Antibody Fv variants against a gammaproteobacterial cytochrome c domain-containing protein

Target sequence: MYNFRLVMMKKYVLAVFFVTTMSFSLSALSETSAGEGEAMYQALGCSSCHGKDGHSEDDNYPSLAGRSSDWIVQQLEAFQSGERENPVMSAMAPMSEGFERVIADYLSSLEL

Starting Fv, numbered sequentially along each chain: VH: EVQLVESGGGLVQPGGSLRLSCAASGFTFSKHSMSWVRQAPGKGLEWVSVIYLNGNTYYADSVKGRFTISRHNSKNTLYLQMNSLRAEDTAVYYCARGPFLFNVWGQGTTVTVSS VL: DIVMTQSPSFLSASVGDRVTITCRASQGINTALAWYQQKPGKAPKLLIYAASILQSGVPSRFSGSGSGTEFTLTISSLQPEDFATYYCQQFYDYRSLTFGQGTKLEIK

The predicted pose of the binder on its target:
């Protein structure tokens, strides 16, 4: 009876360690995506209106930090198609073609 | 397999016209902006024109007013209508996928403008 | 138009050399810069975008840096397949893209 409990504890410790290792791998992959998204957010000039960290300093431009990634993608696509219209964003959104998800994932990862 | 294939190049006299075609396959054509880039013999790359998803078109100053970019999404085809051709328009013409970061190119079609 | 000027226009180097090519913009373009490699008779190949991001499948010996008006492409240890012409391209002005004039890299 005594040795059986010790064996069961070793199995659970090993399983917990394996799960923890998997969690680290997922976090590393997420950070890599945010790096490309940040790079394109800056290169395309998005920060001049929406802020360096996605926090706008101008009441005319919304803050995007922490917004839903899916919502940001939908808005970029809506501006690209003409479904949503704004004099500035209708001109700028076409530049995000091919980078909508990585930019959105970056912005979504930022503090509110 | 993602592929772009240009056609319609050839020999033409100055002042003449040509229409280039670019057949796209292996991707959803209607979801990509498309561009033309040219290269004169022994020279560098020159951006020519873009058609964005919203239908807006832009041209290099060297071709503005003479060239027209267009597309037919149901035919997966990009076009470049070239009018009032000049000797300096002699080049290999590439179609490329995208509005600016060109990672998919055709093989090019040669336009020679000579009397 | 934003004029892109590359330096040098022509470069001779040996396998194993470290090579640096520069690109200067006539105005600030943030990091809206790409690098392409072109071999004779072939379409260009995208190497680097946003000044420093390697395109998928590009060897890690290629690197890019810079912002504003001054940019560099570096090849840390030149390989035989790297002898080509290299172009920078700005994408800051979505209405009028421009390429540099090119840098031809030849075997010494």
């Amino acid at each position: 009876m005594y040795n059986f409990r010790l064996v069961m504890m070793k199995k659970y410790v090993l399983a917990v360690f394996f799960v923890t290792t998997m969690s680290f791998s997922l976090s590393a992959l997420s950070e890599t995506s945010a790096g490309e998204g940040e790079a394109m957010y800056q290169a395309l000039g998005c920060s001049s209106c929406h802020g360096k960290d996605g926090h706008s300093e101008d009441d005319n431009y919304p803050s995007l930090a922490g917004r839903s990634s899916d919502w940001i993608v939908q808005q970029l696509e809506a501006f690209q198609s003409g479904e949503r219209e704004n004099p500035v964003m209708s001109a700028m959104a076409p530049m995000s073609e091919g980078f909508e998800r990585v930019i959105a994932d970056y912005l979504s990862s930022l503090e509110l | 397999e993602v592929q772009l294939v240009e056609s319609g190049g050839g020999l033409v006299q100055p002042g003449g016209s040509l229409r280039l075609s670019c057949a796209a396959s292996g991707f959803t054509f209607s979801k990509h902006s498309m561009s033309w880039v040219r290269q004169a013999p022994g020279k560098g790359l020159e951006w020519v024109s873009v058609i964005y998803l919203n239908g807006n078109t832009y041209y290099a100053d060297s071709v503005k007013g003479r060239f027209t970019i267009s597309r037919h999404n149901s035919k997966n085809t990009l076009y470049l209508q070239m009018n009032s051709l000049r000797a300096e328009d002699t080049a290999v013409y590439y179609c490329a996928r995208g509005p600016f970061l060109f990672n998919v190119w055709g093989q090019g079609t040669t336009v020679t403008v000579s009397s | 138009d934003i004029v892109m000027t590359q330096s040098p226009s022509f470069l001779s180097a040996s396998v194993g050399d470290r090579v640096t090519i520069t690109c200067r913009a006539s105005q600030g373009i943030n990091t809206a810069l790409a690098w392409y490699q072109q071999k004779p008779g072939k379409a260009p190949k995208l190497l680097i975008y946003a000044a420093s991001i390697l395109q998928s499948g590009v060897p890690s010996r290629f690197s890019g840096s810079g912002s504003g008006t001054e940019f560099t492409l570096t090849i840390s240890s030149l390989q035989p397949e790297d002898f080509a012409t290299y172009y920078c391209q700005q994408f800051y002005d979505y209405r009028s893209l421009t390429f540099g004039q090119g840098t031809k890299l030849e075997i010494k």

All structures and binding outcomes here are computational predictions, and none came from an assay.

1. Light A32K made the modelled interaction much weaker than in the starting design, which served as the reference. Alanine had only grazed target A43. Lysine reached target L44 and M95, but heavy F100 lost L44 and light F91 lost A43 and L44. The long, charged side chain probably crowded a hydrophobic patch.

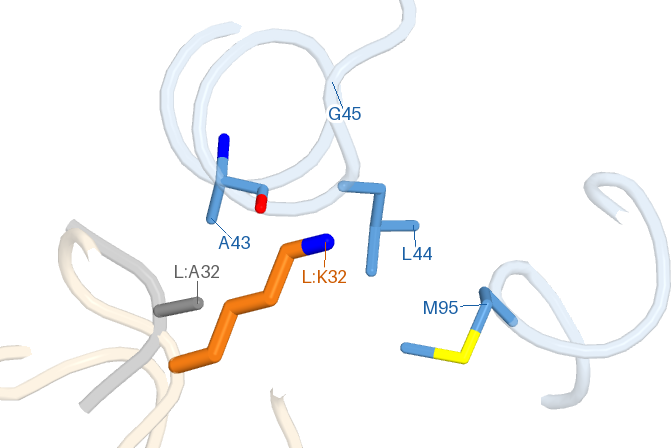
Light A32K with target A43, L44, G45 and M95 (old side chain gray, new one orange, target residues blue). The close-ups each come from a single predicted structure, whose polar contacts are dashed; the description keeps to bonds found in a majority of the models.

2. Heavy P99F with light I53S/Y94L was predicted to destabilize the complex severely. The original residues had rested against target E97, A39 and M95, respectively. The variant had no reliable binding pose, so the loss could not be traced to any one mutation.

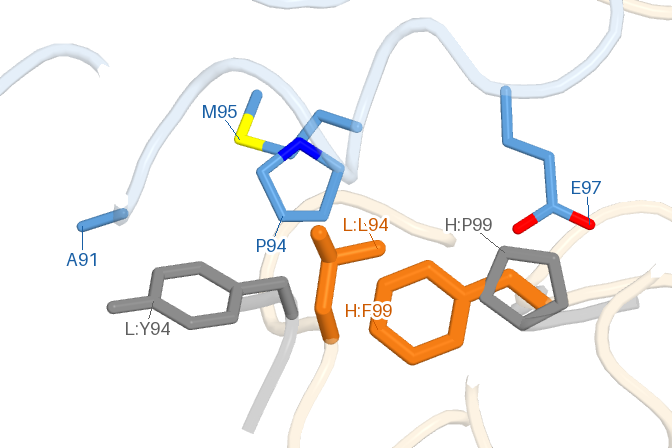
Heavy P99F and light Y94L with target A91, P94, M95 and E97.

3. With heavy S33E/G98N and light Y92W, predicted affinity decreased sharply and the pose became uncertain. Heavy S33 had hydrogen-bonded to target E97, while heavy G98 and light Y92 had hardly met the target. A glutamate beside E97 may have introduced charge repulsion.

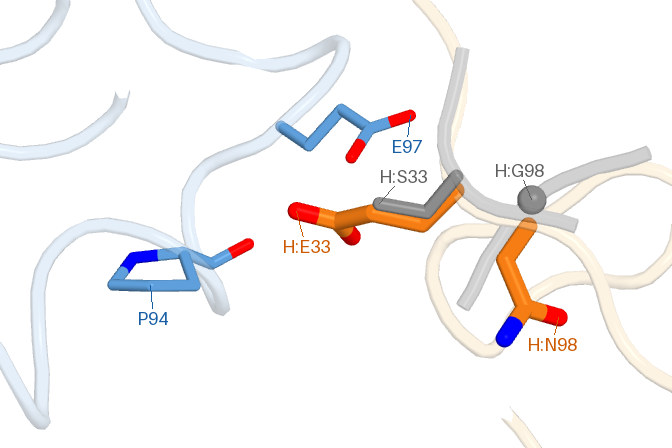
Heavy S33E/G98N, overlaid on the reference pose, with target P94 and E97.

4. Light T31V/Y92L/Y94L was expected to hurt binding. V31 sat more closely against target A43 than threonine had, L92 remained peripheral, and L94 kept the contact with target M95. Packing increased elsewhere too, so the contacts did not explain the decline.

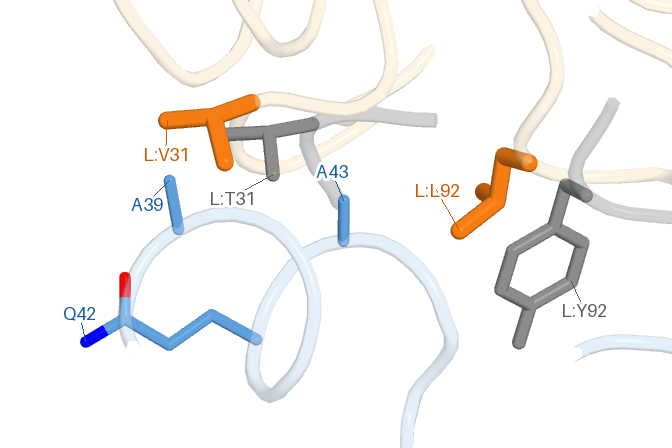
Light T31V/Y92L with target A39, Q42 and A43.

5. Heavy S33V/P99Y with light N30F gave a far weaker modelled interaction, with no dependable pose. Both heavy positions had contacted target E97, whereas light N30 had only brushed target Q42 and G45. Valine lacks serine's hydrogen-bonding hydroxyl, which may have contributed.

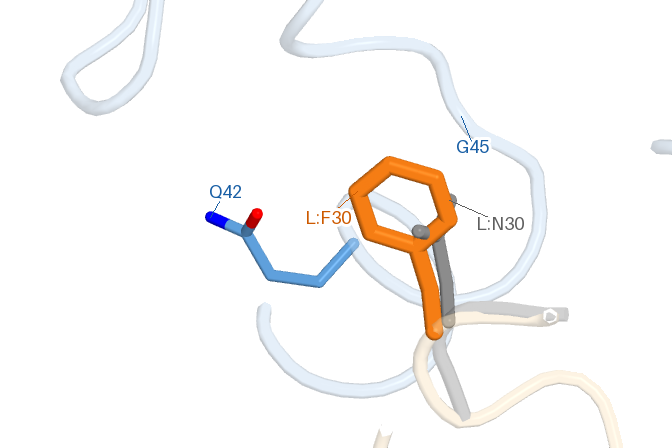
Light N30F, overlaid on the reference pose, with target Q42 and G45.

6. Light Y49S caused a large decrease in predicted affinity. This framework tyrosine had hydrogen-bonded to target E36 and lain against E36, M40 and F99. Serine kept no lasting contact, apparently being too short to use its hydroxyl or cover that surface. New packing between heavy L101 and target M40 did not compensate.

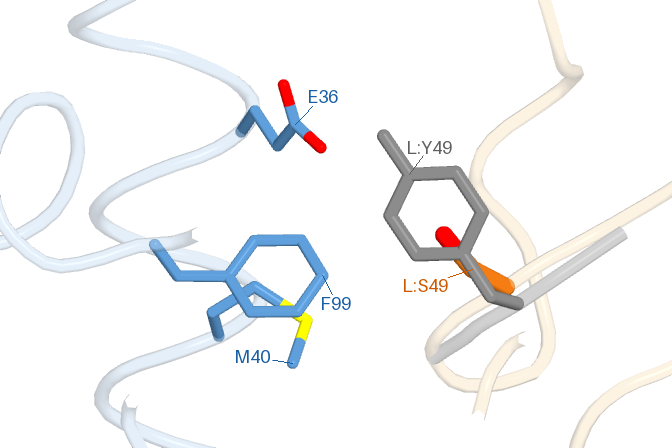
Light Y49S with target E36, M40 and F99.

7. Heavy S33L/L53I with light I53V was expected to hurt considerably. Heavy L33 packed against target P94 and E97 and kept the backbone hydrogen bond to E97, but lost serine's side-chain bond. Heavy I53 left E97, and the shorter light V53 scarcely reached target A39. These losses seemed to outweigh new contacts from heavy H32 and Y52.

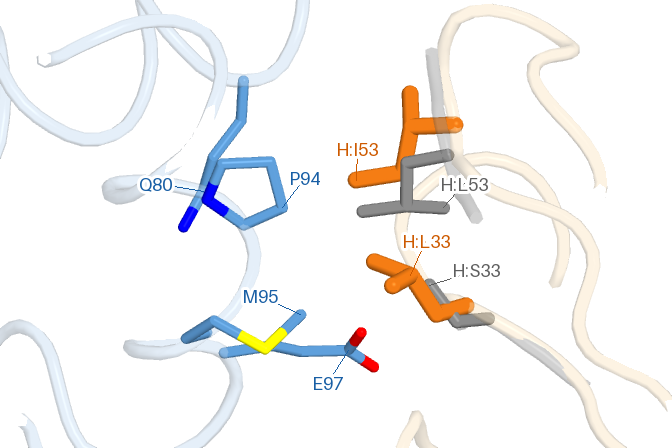
Heavy S33L/L53I with target Q80, P94, M95 and E97.

8. For heavy S33R with light T31V/Y94K, the modelled interaction got weaker. R33 replaced serine's hydrogen bonds to target E97 with a salt bridge, V31 pressed against target Q42 and A43, and K94 lay along target L44 and M95. Heavy P99 lost E97 and light F91 lost L44, suggesting that the new residues disturbed existing packing.

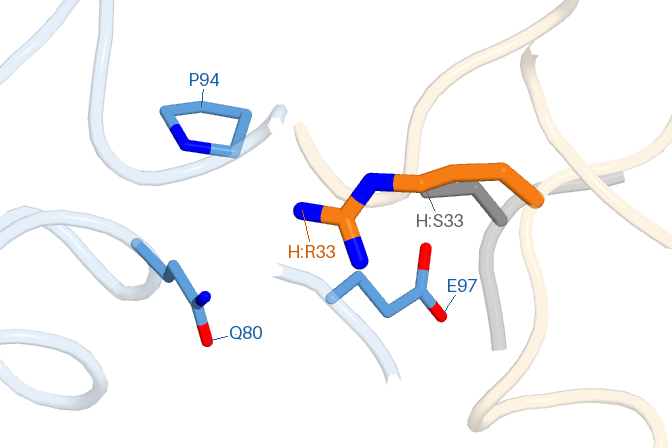
Heavy S33R with target Q80, P94 and E97.

9. Heavy L53R/N56K with light Y94F was predicted to stabilize the complex, and this variant became the reference. R53 kept leucine's packing against target E97 and added a hydrogen bond to target Q80. Position 56 still made no lasting contact, and F94 stayed on target M95. Arginine plausibly suited this polar, acidic surface, although its contribution was not isolated.

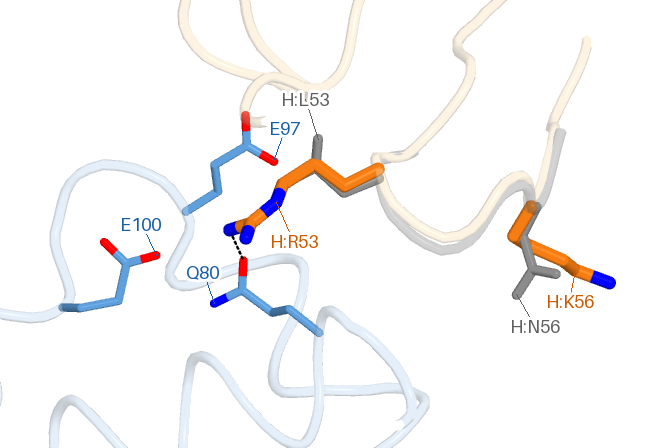
Heavy L53R/N56K with target Q80, E97 and E100.

10. Light T31N increased predicted affinity and was carried into the reference. Threonine had only skimmed target A39 and A43, whereas asparagine hydrogen-bonded to the backbone of both and packed against A43. Its amide apparently reached polar backbone atoms on this helix, where the alanine side chains offered no hydrogen-bonding partner.

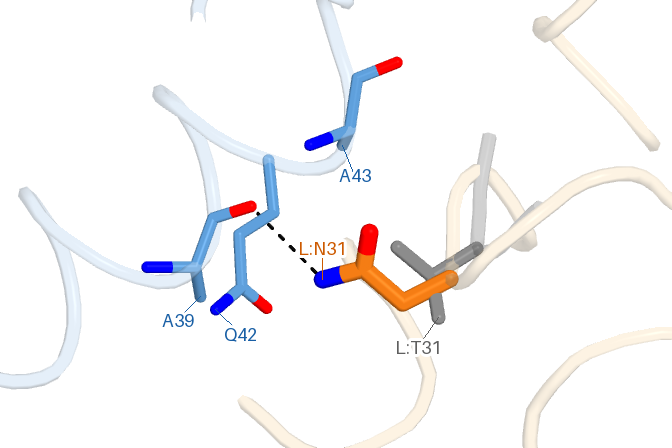
Light T31N with target A39, Q42 and A43.

11. Heavy P99F with light N30D/A32G was predicted to destabilize the complex greatly. Heavy position 99 switched from target E97 to M95, and heavy R53 lost the salt bridges it made to target E97 and E100 in the reference. Light D30 gained a hydrogen bond to target Q42, but G32 gave up alanine's packing against target A43.

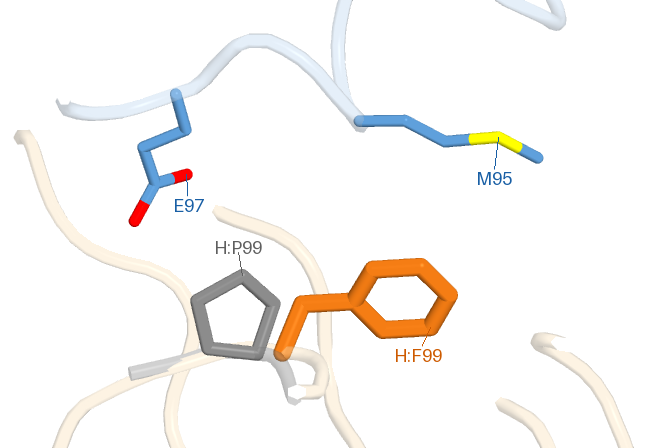
Heavy P99F with target M95 and E97.

12. Light N30D alone left predicted affinity essentially unchanged and was not kept. Aspartate, like asparagine, only brushed target Q42. This suggested that the previous variant's loss came from heavy P99F, light A32G or the combination.

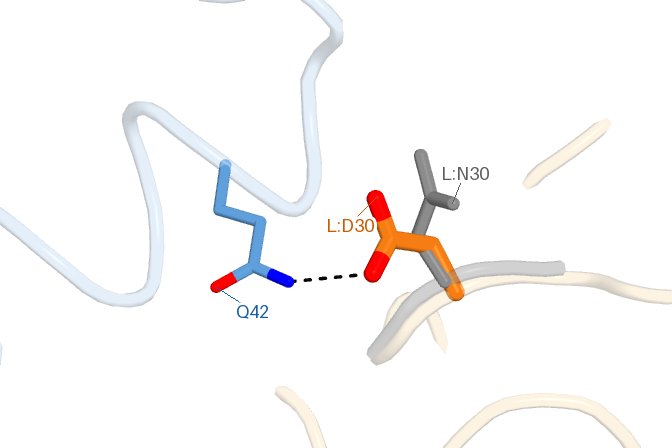
Light N30D with target Q42.

13. Heavy P99F with light I53F/Y92H made the modelled interaction weaker. Light F53 added target G35 to isoleucine's contacts with E36 and A39, while light position 92 stayed clear of the target. Heavy F99 again turned to target M95, and heavy R53 again lost its salt bridges, a possible cause of the decline.

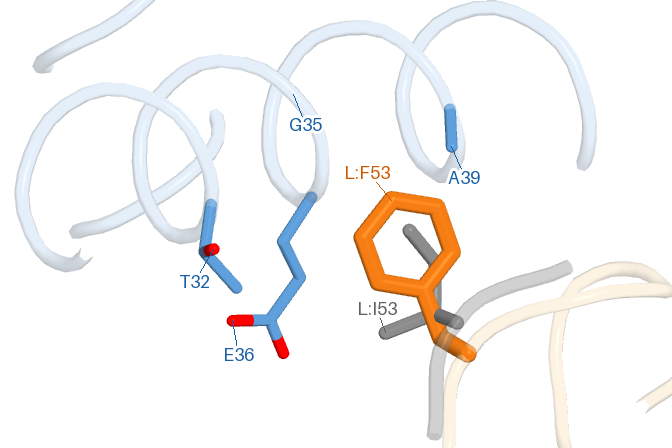
Light I53F with target T32, G35, E36 and A39.

14. With heavy P99F/F100P and light I53F, the modelled interaction got stronger, giving a new reference. Heavy F99 met target M95 in place of E97, P100 retained target L44 and M95 but released target F99, and light F53 covered target G35, E36 and A39. In CDR-H2, R53 left E97 and packed against target Q80, while Y52 hydrogen-bonded to the target A91 backbone. This variant differed from the previous one only in having heavy P100 and light Y92, so the neighbouring proline may have let CDR-H3 accommodate F99.

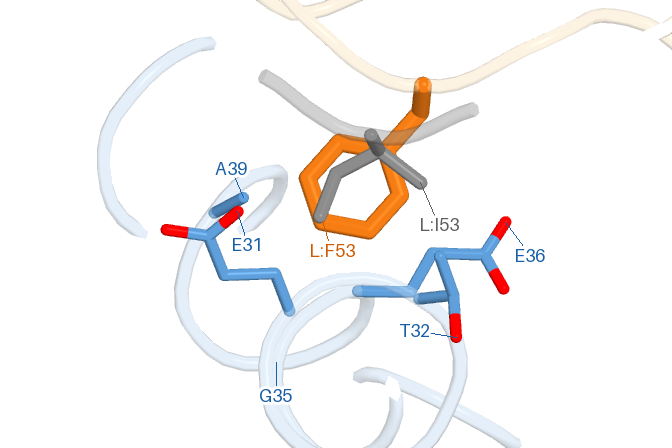
Light I53F with target E31, T32, G35, E36 and A39.

15. Heavy P100V with light N31T/F94Y decreased predicted affinity steeply. V100 lost target L44, and T31 lost the hydrogen bonds to the target A39 and A43 backbone. Y94 touched target M92 and M95, as phenylalanine had. Heavy N54 also lost its reference hydrogen bonds to the backbone of target F79, Q80 and S90.

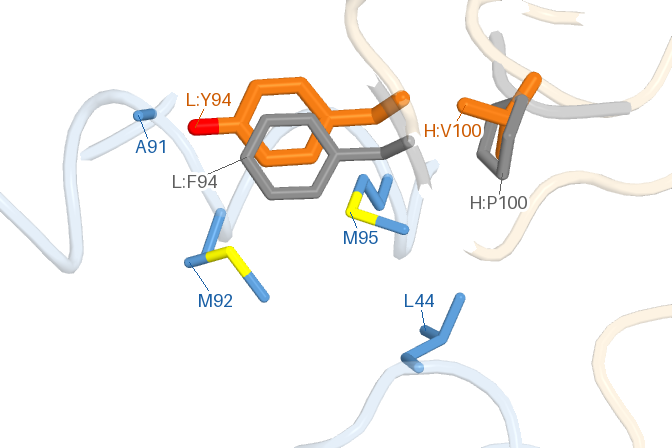
Light F94Y and heavy P100V with target L44, A91, M92 and M95.

16. Heavy Y52W with light N31Q/A32F was expected to hurt badly, and no credible pose emerged. Y52 had held target A91 and P94, while N31 and A32 had fitted against target A43. Each replacement was larger, so crowding was plausible, though its source was unclear.

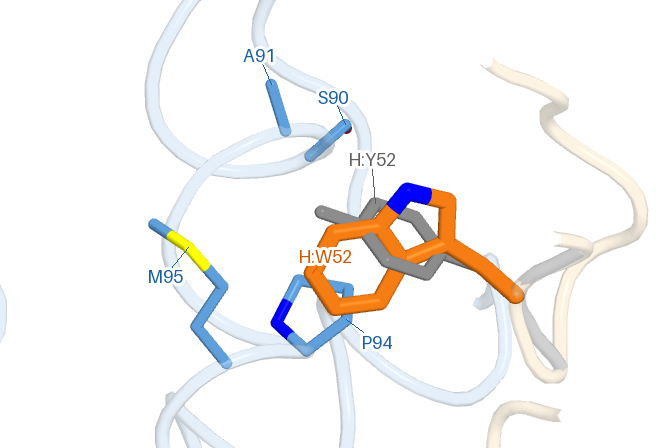
Heavy Y52W, overlaid on the reference pose, with target S90, A91, P94 and M95.

17. Heavy P100L was predicted to destabilize the complex markedly. Leucine kept target M95 but lost L44, and heavy F99 picked up target P94. Heavy N54, in another loop, lost its hydrogen bonds to the target backbone. Proline's constrained backbone may therefore have helped position the wider interface.

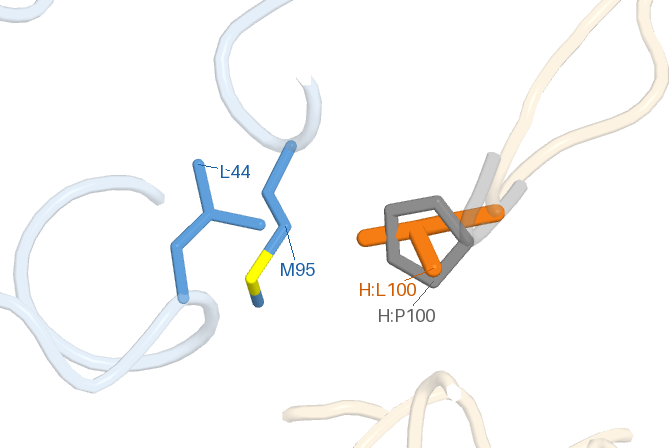
Heavy P100L with target L44 and M95.

18. Heavy P100V alone weakened the modelled interaction, though less than leucine had. Contact with target L44 and the heavy N54 hydrogen bonds disappeared again, suggesting that a compact hydrophobic side chain could not substitute for proline's shape. The steeper decline of variant 15 implied an added cost from its light-chain reversions.

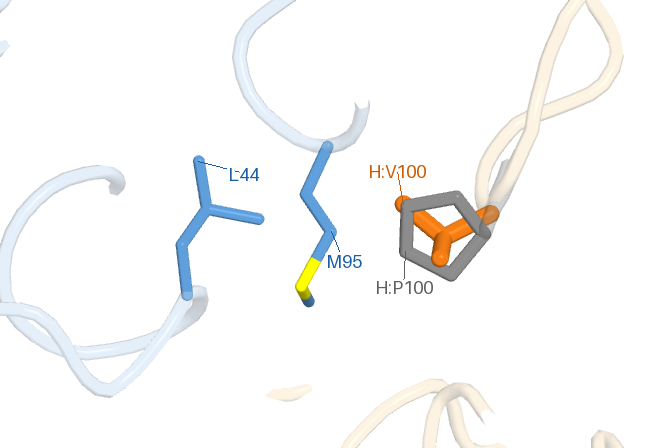
Heavy P100V with target L44 and M95.

Variant 14 was the best overall, with a confidently modelled interface and much higher predicted affinity than the start. It carried heavy L53R/N56K/P99F/F100P and light T31N/I53F/Y94F.

Final sequence: VH: EVQLVESGGGLVQPGGSLRLSCAASGFTFSKHSMSWVRQAPGKGLEWVSVIYRNGKTYYADSVKGRFTISRHNSKNTLYLQMNSLRAEDTAVYYCARGFPLFNVWGQGTTVTVSS VL: DIVMTQSPSFLSASVGDRVTITCRASQGINNALAWYQQKPGKAPKLLIYAASFLQSGVPSRFSGSGSGTEFTLTISSLQPEDFATYYCQQFYDFRSLTFGQGTKLEIK

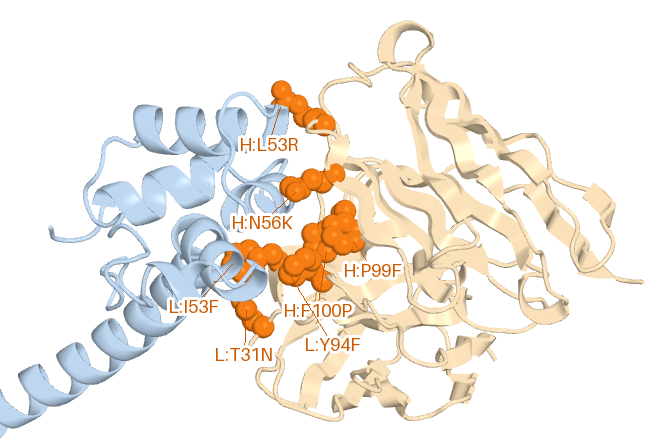
The final complex, with the target pale blue, the binder pale orange and side chains that differ from the start as orange spheres.

Against this target, the predictions favored hydrophobic cover for L44, M92 and M95, supplied by heavy F99 and P100 with light F91 and F94. Heavy F99 appeared in an improved variant only alongside P100. On the helix carrying target G35 to A43, they favored tyrosine at light 49, a hydrogen-bonding asparagine at light 31 and a small alanine at light 32. Light F53 added aromatic cover there, although it was never tested alone.

The favored design also met target E97 with polar heavy H32 and S33, and the target backbone around Q80 and A91 with hydrogen bonds from heavy N54 and Y52. The predictions argued against shortening light Y49, placing lysine at light 32, or replacing heavy P100 with leucine or valine. Every variant that changed heavy S33 also fared worse, though always with other mutations present. Extra contacts often failed to help when existing packing or hydrogen bonds were lost.